Researcher: An aspartate stands out at this site, a charged residue on a strand beside a largely hydrophobic patch. The target is a response regulator from Pseudomonadota, possibly just one domain of it, and the binder is a nanobody.

The target sequence is: MNATSSPRQDRIVVVDDDARIRDLLRRYLTQEGFDVLLAEDAKALARLQTRETIDLIVLDLMLPGKDGLSICR

The starting nanobody is: DVQLVESGGGLVQPGGSLRLSCAASGRTSSIFAMGWFRQAPGKEREFVVAIVGRYILKDAVSLEGRFTISRDNAKNTVYLQINSLRPEDTAVYYCASLSSFRSILRRRPENLDYWGQGTLVTVSS

Modelled complex:
Amino acid sequence: MNATSSPRQDRIVVVDDDARIRDLLRRYLTQEGFDVLLAEDAKALARLQTRETIDLIVLDLMLPGKDGLSICR
Amino acid sequence: DVQLVESGGGLVQPGGSLRLSCAASGRTSSIFAMGWFRQAPGKEREFVVAIVGRYILKDAVSLEGRFTISRDNAKNTVYLQINSLRPEDTAVYYCASLSSFRSILRRRPENLDYWGQGTLVTVSS
């Protein structure tokens, strides 16, 4: 029953370096029925992807250092 | 009303790259998000990637990071860069727009407001 193919509650990672924005999006997306994880940067996202089944990524284009382009990879 | 026009499709070899464009016109101030879907022969239209405000919304598992979206706000145009093309990427690629974040989160075609006519990408096998 590892729900890697579960069709019900998608798991979203919000990637944003502003903690208040991450919390706001978590509250909104949780209200919309998603299981929400948070990452402050590309490194944190990469770690989550190796350990968690993630369905969807919400990625801030304005991450410090313009590393948003490398994250899209 | 909003009109969306895709361009940039064509025939490419495996391993190649394409950049698709989607130009929006009409009441573009009402556009909150723009994104890309694709439909392979015999398959349902599926979500590829979207830009929503200052965020990219993308599927974490599929496409292996080969698909990159970008936007030129001055031209009301979004782009889809497709790298390392494979025969299974052969599809009609559709641009879509919508007025809310909620609608795109479900990644279902029926929730989108406006659609382009599509641009065909064929990857030779």

How do they meet?

Modeller: Every structure and binding effect here is inferred by computation, not observed. Numbering runs sequentially along each chain, without an antibody scheme.

That aspartate is the target's Asp16, which forms a salt bridge with the binder's Arg54 and a hydrogen bond with its Tyr55. The binder's CDR2 and framework Ala60 run alongside the target from Asp55 to Leu61, pairing backbone to backbone. CDR3 covers the target's Tyr28, Leu29, Glu32 and Phe34, and reaches Asp10.

Researcher: What happens with tyrosine 55 to isoleucine in CDR2, plus arginine 107 to leucine in CDR3?

Modeller: The modelled interface deteriorates sharply, and no reliable pose emerges. Besides bonding to Asp16, the binder's Tyr55 rests on the target's Leu25, Val58, Leu59 and Asp60. Its Arg107 pairs with the target's Asp10 and touches Leu56. Neither replacement can supply those polar bonds, but the blame cannot be divided.

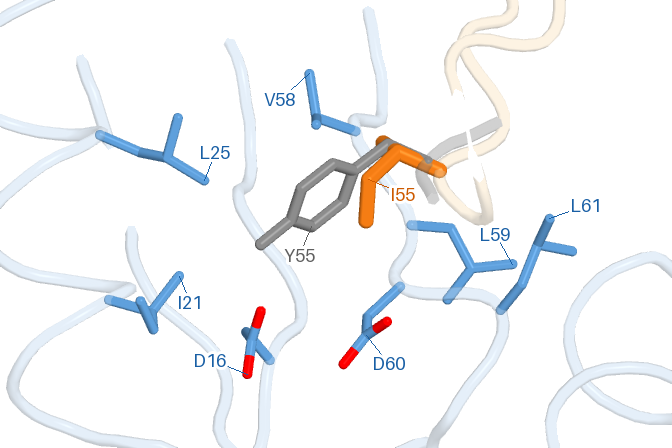
Tyrosine 55 to isoleucine, overlaid on the earlier pose near target Asp16, Leu25 and Val58, with the old side chain gray, the new one orange and target residues blue. Here and below, any dashes link polar atoms that lie close in one sampled model; the text counts only contacts that most of the models share.

Researcher: And isoleucine 56 to alanine, in CDR2?

Modeller: This variant is less likely to bind, by the model. Alanine keeps the backbone hydrogen bond to the target's Leu59 and still touches Leu61, which the binder's Ile51 now also reaches. The smaller side chain probably buries less hydrophobic surface.

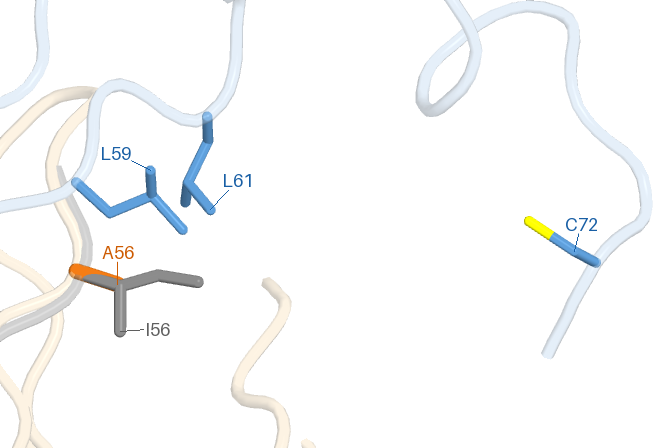
Isoleucine 56 to alanine, beside target Leu59 and Leu61.

Researcher: How about aspartate 59 to histidine in CDR2, with arginine 102 to histidine in CDR3?

Modeller: Predicted binding is about the same, though the pose shifts. Either residue at binder position 59 only grazes the target. His102 trades arginine's salt bridge to the target's Glu32 for a bond to its backbone and contact with Phe34. The binder's Arg106 also loses its Glu32 salt bridge, while Phe101 gains the target's Leu29 and Phe34. Gains and losses may cancel.

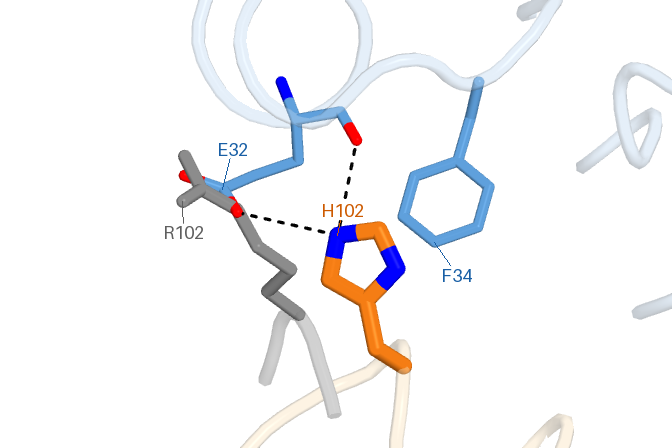
Arginine 102 to histidine near target Glu32 and Phe34, with the old binder overlaid on the new pose.

Researcher: What does tyrosine 55 to phenylalanine do?

Modeller: The modelled interface holds steady. Losing the hydroxyl removes the hydrogen bond to the target's Asp16, but the ring keeps its packing and adds the target's Ile21. That bond seems dispensable while the ring remains. The starting sequence is still the best design so far.

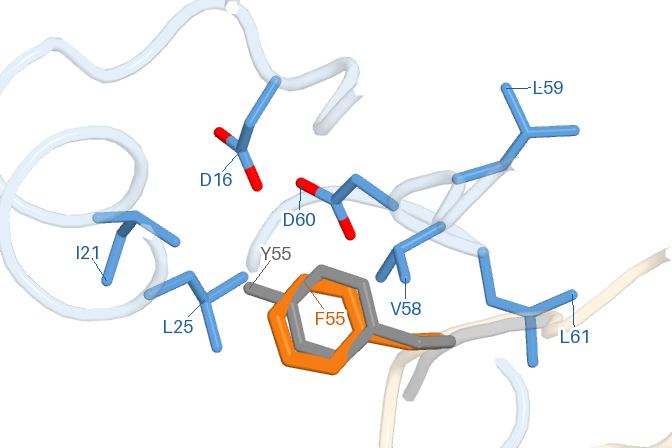
Tyrosine 55 to phenylalanine, among target Asp16, Ile21, Leu25 and Val58.

Researcher: Next is leucine 57 to arginine, in CDR2.

Modeller: That is predicted to impair binding severely, and the model cannot place the binder with confidence. The original leucine lies against the target's Leu56, on a hydrophobic strand that probably offers a charged group little compensation for shedding water.

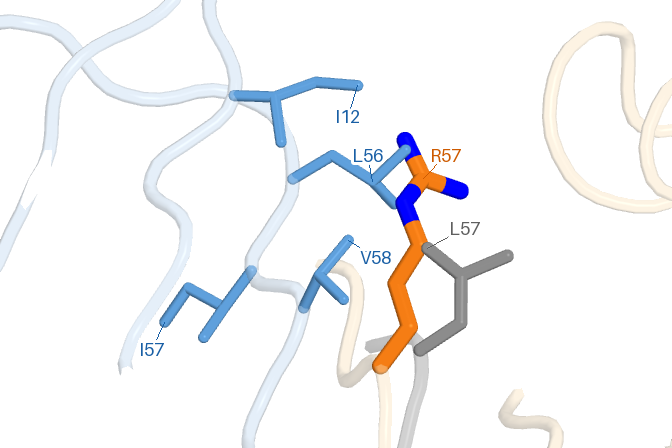
Leucine 57 to arginine, overlaid on the earlier pose near target Ile12, Leu56 and Val58.

Researcher: What about tyrosine 55 to leucine?

Modeller: The modelled interface deteriorates. Leucine still meets the target's Leu25, Val58 and Asp60, but loses Leu59 and the Asp16 bond, while the binder's Arg54 adds packing on Asp60. Since phenylalanine manages without that bond, the likelier cost is losing a broad, flat ring.

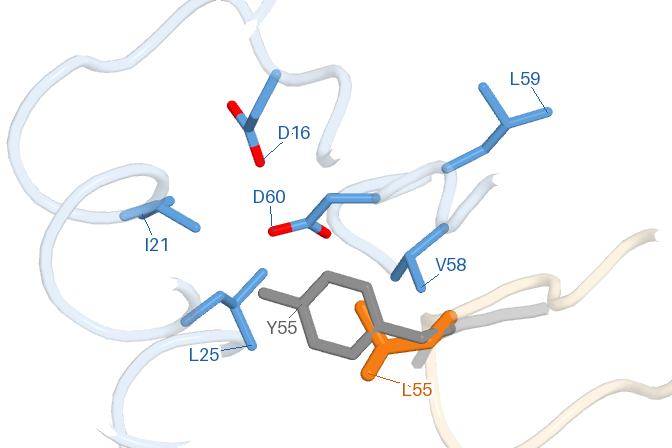
Tyrosine 55 to leucine, near target Leu25, Val58 and Asp60.

Researcher: And lysine 58 to isoleucine, also in CDR2?

Modeller: This swap is predicted to improve binding, and the variant becomes the best design so far. Isoleucine keeps lysine's backbone bond and packing with the target's Ile57, and adds Leu59. The binder's Ile51 and Leu57 also gain contacts, with the target's Leu61 and Val58 respectively. A branched hydrophobic residue favors strand geometry and plausibly suits these nonpolar neighbors.

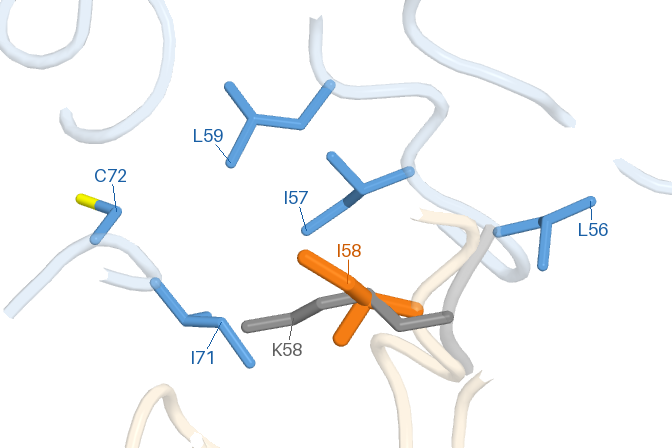
Lysine 58 to isoleucine, beside target Ile57 and Leu59.

Researcher: On that background, what of isoleucine 56 to phenylalanine?

Modeller: By the model, it is far less likely to bind. The backbone bond survives, and the ring touches the target's Leu59 and Leu69 as well as Leu61. However, the binder's Ile51 leaves the target's Leu61, and its Arg54 leaves Met62. With alanine also doing poorly, I infer a preference for intermediate size.

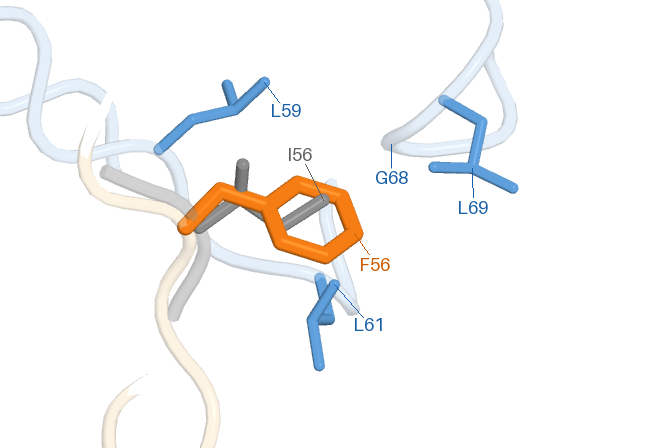
Isoleucine 56 to phenylalanine, near target Leu59, Leu61 and Leu69.

Researcher: Suppose we combine leucine 57 to phenylalanine with leucine 98 to glycine in CDR3.

Modeller: The modelled interface improves, and both swaps carry forward in the best design so far. Phe57 spans the target's Leu56 and Val58, where leucine now touches only Val58. Binder position 98 has no lasting target contact either way. The binder's Leu105 gains the target's Glu32, though its Ile51 and Arg54 lose the same contacts as in the previous variant. Wider coverage by the ring is a plausible explanation, but glycine could contribute by changing the loop.

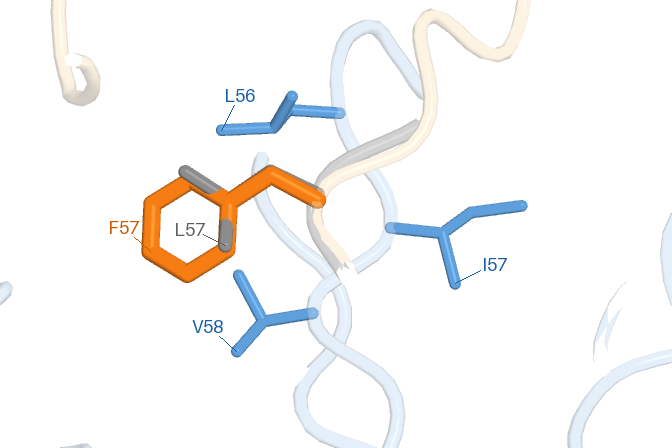
Leucine 57 to phenylalanine, beside target Leu56 and Val58.

Researcher: Does arginine 108 to serine, in CDR3, matter?

Modeller: Predicted binding hardly changes, and the swap is not kept. Neither side chain holds onto the target. The binder's Leu105 picks up the target's Tyr28, with no evident benefit.

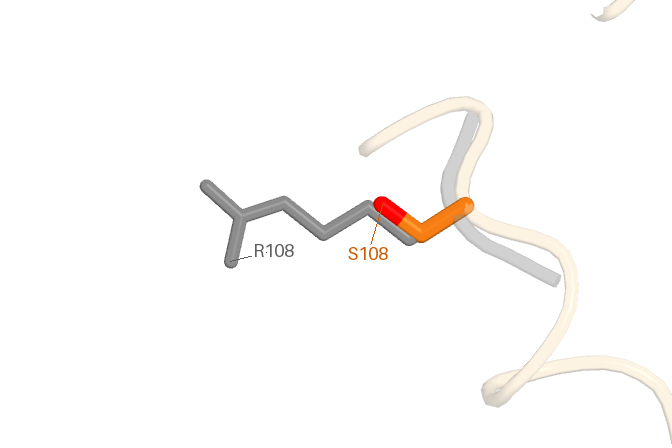
Arginine 108 to serine, with no target residue near enough to draw.

Researcher: How does tyrosine 55 to arginine fare alongside glycine 98 to alanine?

Modeller: The pair is predicted to impair binding greatly. Arg55 gives up tyrosine's packing and Asp16 bond, making only a backbone bond to the target's Leu61. The binder's Arg54 loses its Asp16 salt bridge, and its Phe57 and Ile58 each lose a packing contact. Ala98, like glycine, stays off the target, so I suspect the arginine, though it isn't isolated.

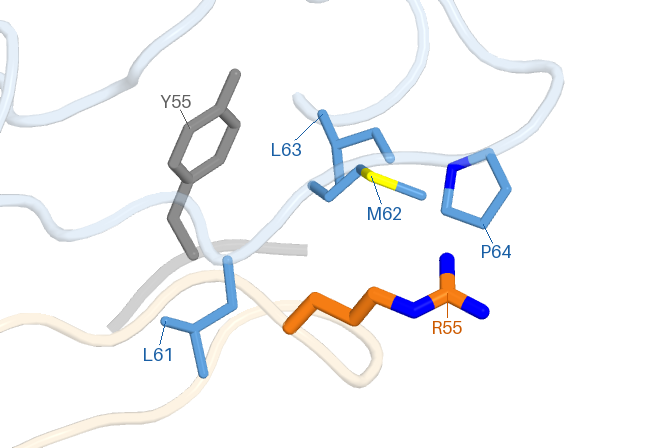
Tyrosine 55 to arginine near target Leu61 and Met62, with the old binder overlaid on the new pose.

Researcher: And tyrosine 55 to arginine with phenylalanine 57 to leucine?

Modeller: Again the modelled interface deteriorates badly. The pose shifts, with Arg55 bonding only to the backbone of the target's Leu61, and binder residue 57 moving from the target's Leu56 and Val58 to Leu59 and Leu61. The binder's Arg54 loses its salt bridges to the target's Asp16 and Asp60. The strand pairing appears to slip, perhaps because no ring anchors position 55.

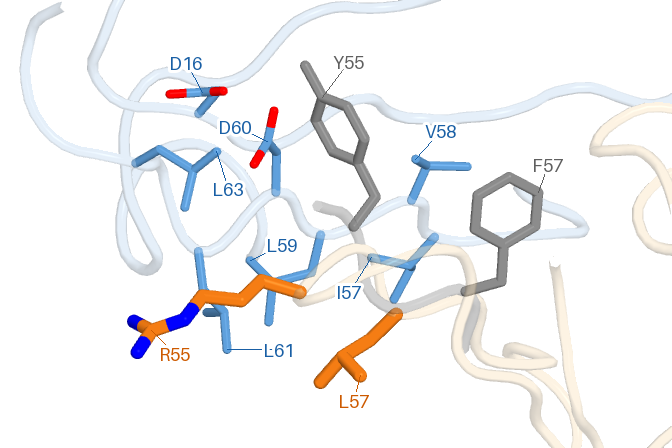
Tyrosine 55 to arginine and phenylalanine 57 to leucine, near target Asp16, Val58, Leu59 and Leu61.

Researcher: What about phenylalanine 57 to tryptophan?

Modeller: That variant is much less likely to bind, by the model. Tryptophan keeps the target's Leu56 and Val58 and reaches Ile12, while the binder's Leu105 loses the target's Leu29. The larger ring may crowd CDR3, although these contacts alone hardly explain so large a drop.

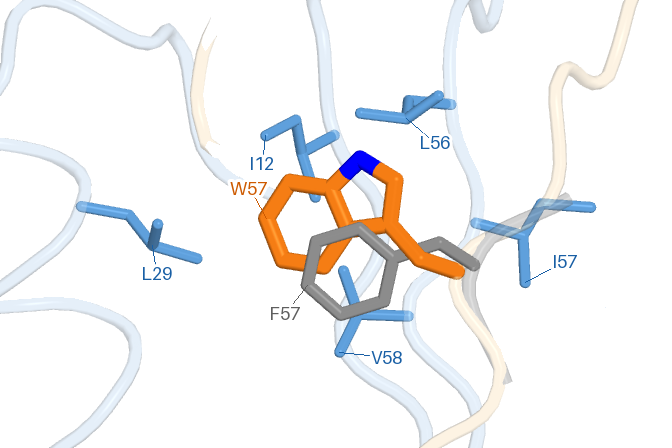
Phenylalanine 57 to tryptophan, among target Ile12, Leu29, Leu56 and Val58.

Researcher: And serine 99 to asparagine, in CDR3?

Modeller: The modelled interface is essentially unchanged, so serine stays. Neither residue makes a steady target contact, and the binder's Leu105 merely exchanges the target's Glu32 for Tyr28.

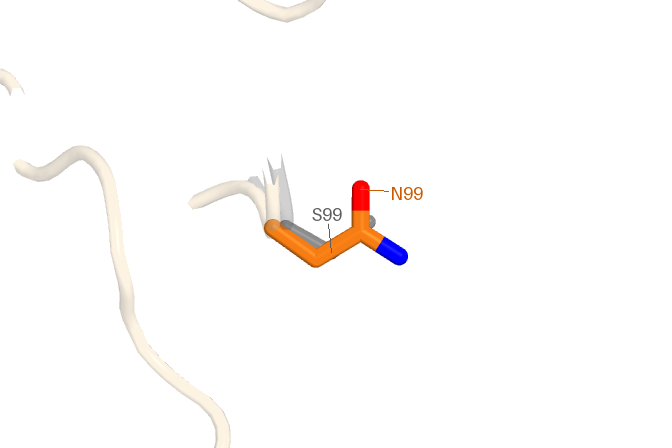
Serine 99 to asparagine, with no target residue close enough to show.

Researcher: What comes of isoleucine 104 to leucine, in the same loop?

Modeller: It is more likely to bind, by the model, and is now the best design so far. The contacts don't explain why. Neither residue consistently touches the target, and the binder's Leu105 packing and Arg106 salt bridge with the target's Glu32 both disappear. An effect on loop shape is possible.

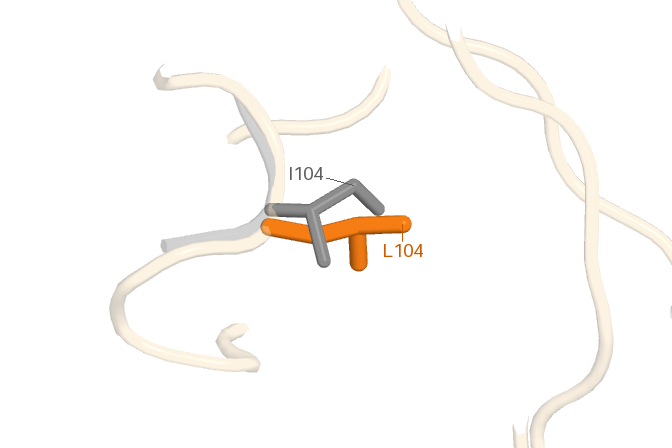
Isoleucine 104 to leucine, with no target residue within drawing range.

Researcher: How about aspartate 59 to serine?

Modeller: The prediction is that it strongly impairs binding. Aspartate only brushes the target's Asp55 and Leu56, whereas serine forms a backbone bond to its Ile57. Meanwhile the binder's Ile58 stops packing on that Ile57, and its Ala60 loses both bond and packing with Asp55. Serine may rearrange this end of the strand. Charge alone is an unlikely explanation, since the earlier variant with histidine here holds level.

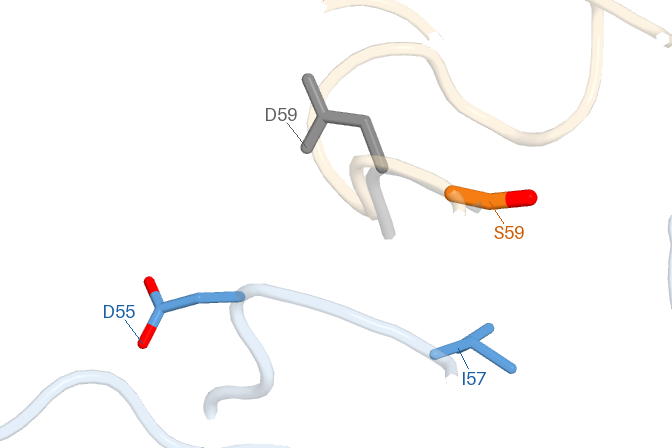
Aspartate 59 to serine, beside target Asp55 and Ile57.

Researcher: And aspartate 59 to glutamate, together with arginine 102 to serine?

Modeller: The modelled interface deteriorates. Glu59 remains at the margin, and Ser102 replaces the salt bridge to the target's Glu32 with a hydrogen bond and packing. Despite new contacts elsewhere, the binder's Phe57 loses the target's Leu56, and its Ile58 and Ala60 stop packing on the target's Ile57. Either swap could be responsible.

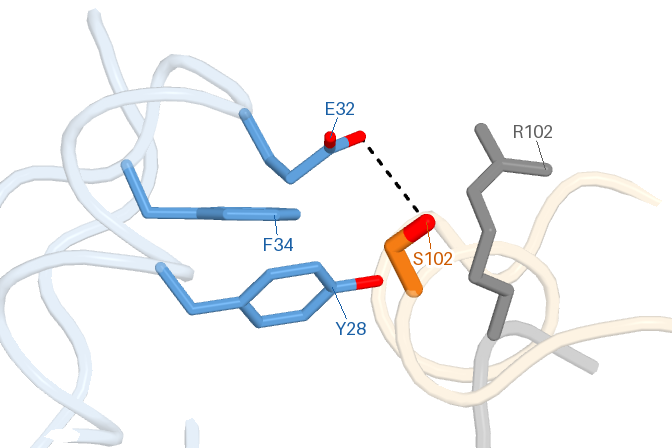
Arginine 102 to serine, near target Tyr28, Glu32 and Phe34.

Researcher: What does isoleucine 58 to glutamate do?

Modeller: It is predicted to impair binding. The backbone bond to the target's Ile57 remains, but the packing against it goes. Both lysine and glutamate trail isoleucine here, which suggests a preference for a nonpolar side chain.

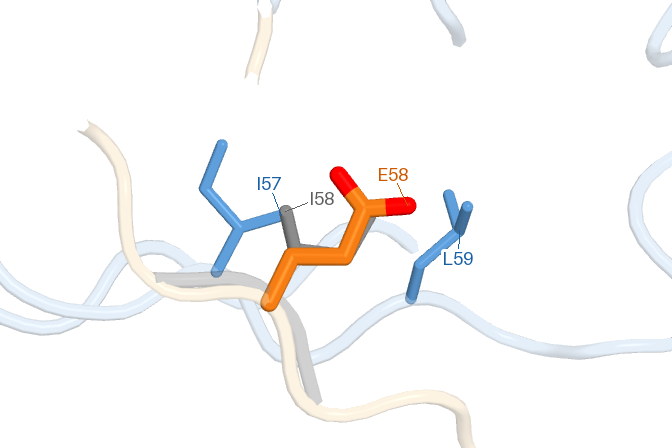
Isoleucine 58 to glutamate, beside target Ile57 and Leu59.

Researcher: And phenylalanine 57 to glutamine, with arginine 107 to leucine?

Modeller: By the model, this variant is far less likely to bind, and it has no trustworthy pose. The swaps remove the ring covering the target's Leu56 and Val58, and the charge pairing with its Asp10. Both variants carrying Leu107 lack a dependable pose, but each also alters CDR2, so the role of the binder's Arg107 remains unresolved.

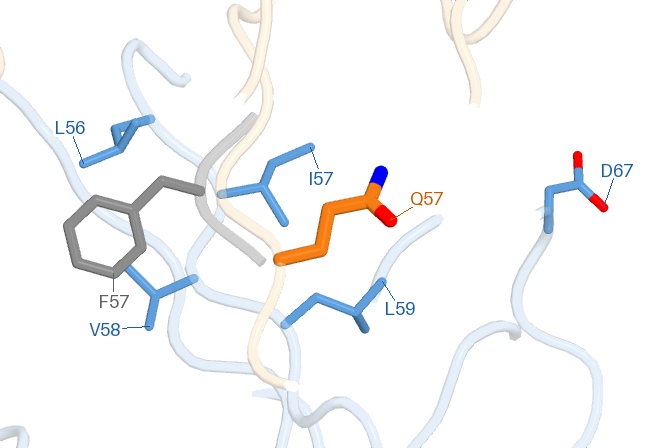
Phenylalanine 57 to glutamine, overlaid on the earlier pose near target Leu56, Ile57 and Val58.

Researcher: Which design is best overall?

Modeller: The one combining lysine 58 to isoleucine, leucine 57 to phenylalanine, leucine 98 to glycine and isoleucine 104 to leucine. It is predicted to bind far better than the start, with a confidently modelled interface.

Its sequence is: DVQLVESGGGLVQPGGSLRLSCAASGRTSSIFAMGWFRQAPGKEREFVVAIVGRYIFIDAVSLEGRFTISRDNAKNTVYLQINSLRPEDTAVYYCASGSSFRSLLRRRPENLDYWGQGTLVTVSS

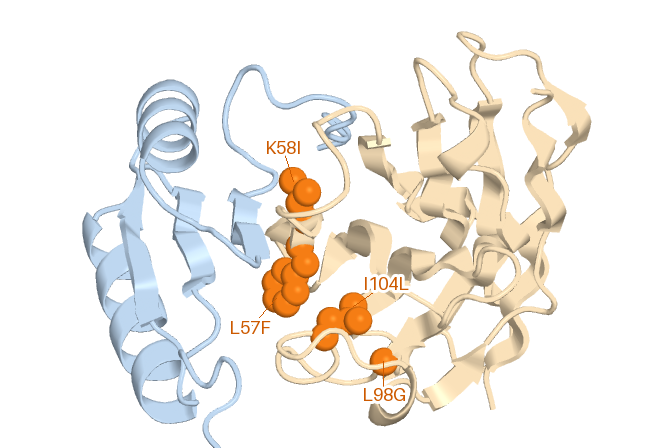
The final complex, with the target pale blue, the binder pale orange and side chains that differ from the start as orange spheres.

Researcher: So what does this target want from a binder?

Modeller: The predictions favor a binder strand that pairs with the target's backbone through positions 54, 56, 58 and 60, and covers its hydrophobic surface with well-sized side chains. That means tyrosine or phenylalanine at binder position 55, isoleucine at 56 and 58, and phenylalanine at 57, whose benefit appears only alongside Gly98. Aspartate is the safest choice at 59.

In CDR3, the favored design sets Phe101 and Leu105 against the target's Leu25, Tyr28, Leu29 and Phe34, with Leu104 helping for unclear reasons. Its Arg102 and Arg107 pair with the target's Glu32 and Asp10, though neither is shown to be essential, and its Arg106 bonds to the Glu32 backbone.

The predictions argue against losing the ring at binder position 55, alanine or phenylalanine at 56, arginine or tryptophan at 57, charge at 58 and serine at 59. On this modelled surface, extra contacts from a larger side chain are no guarantee of a better fit.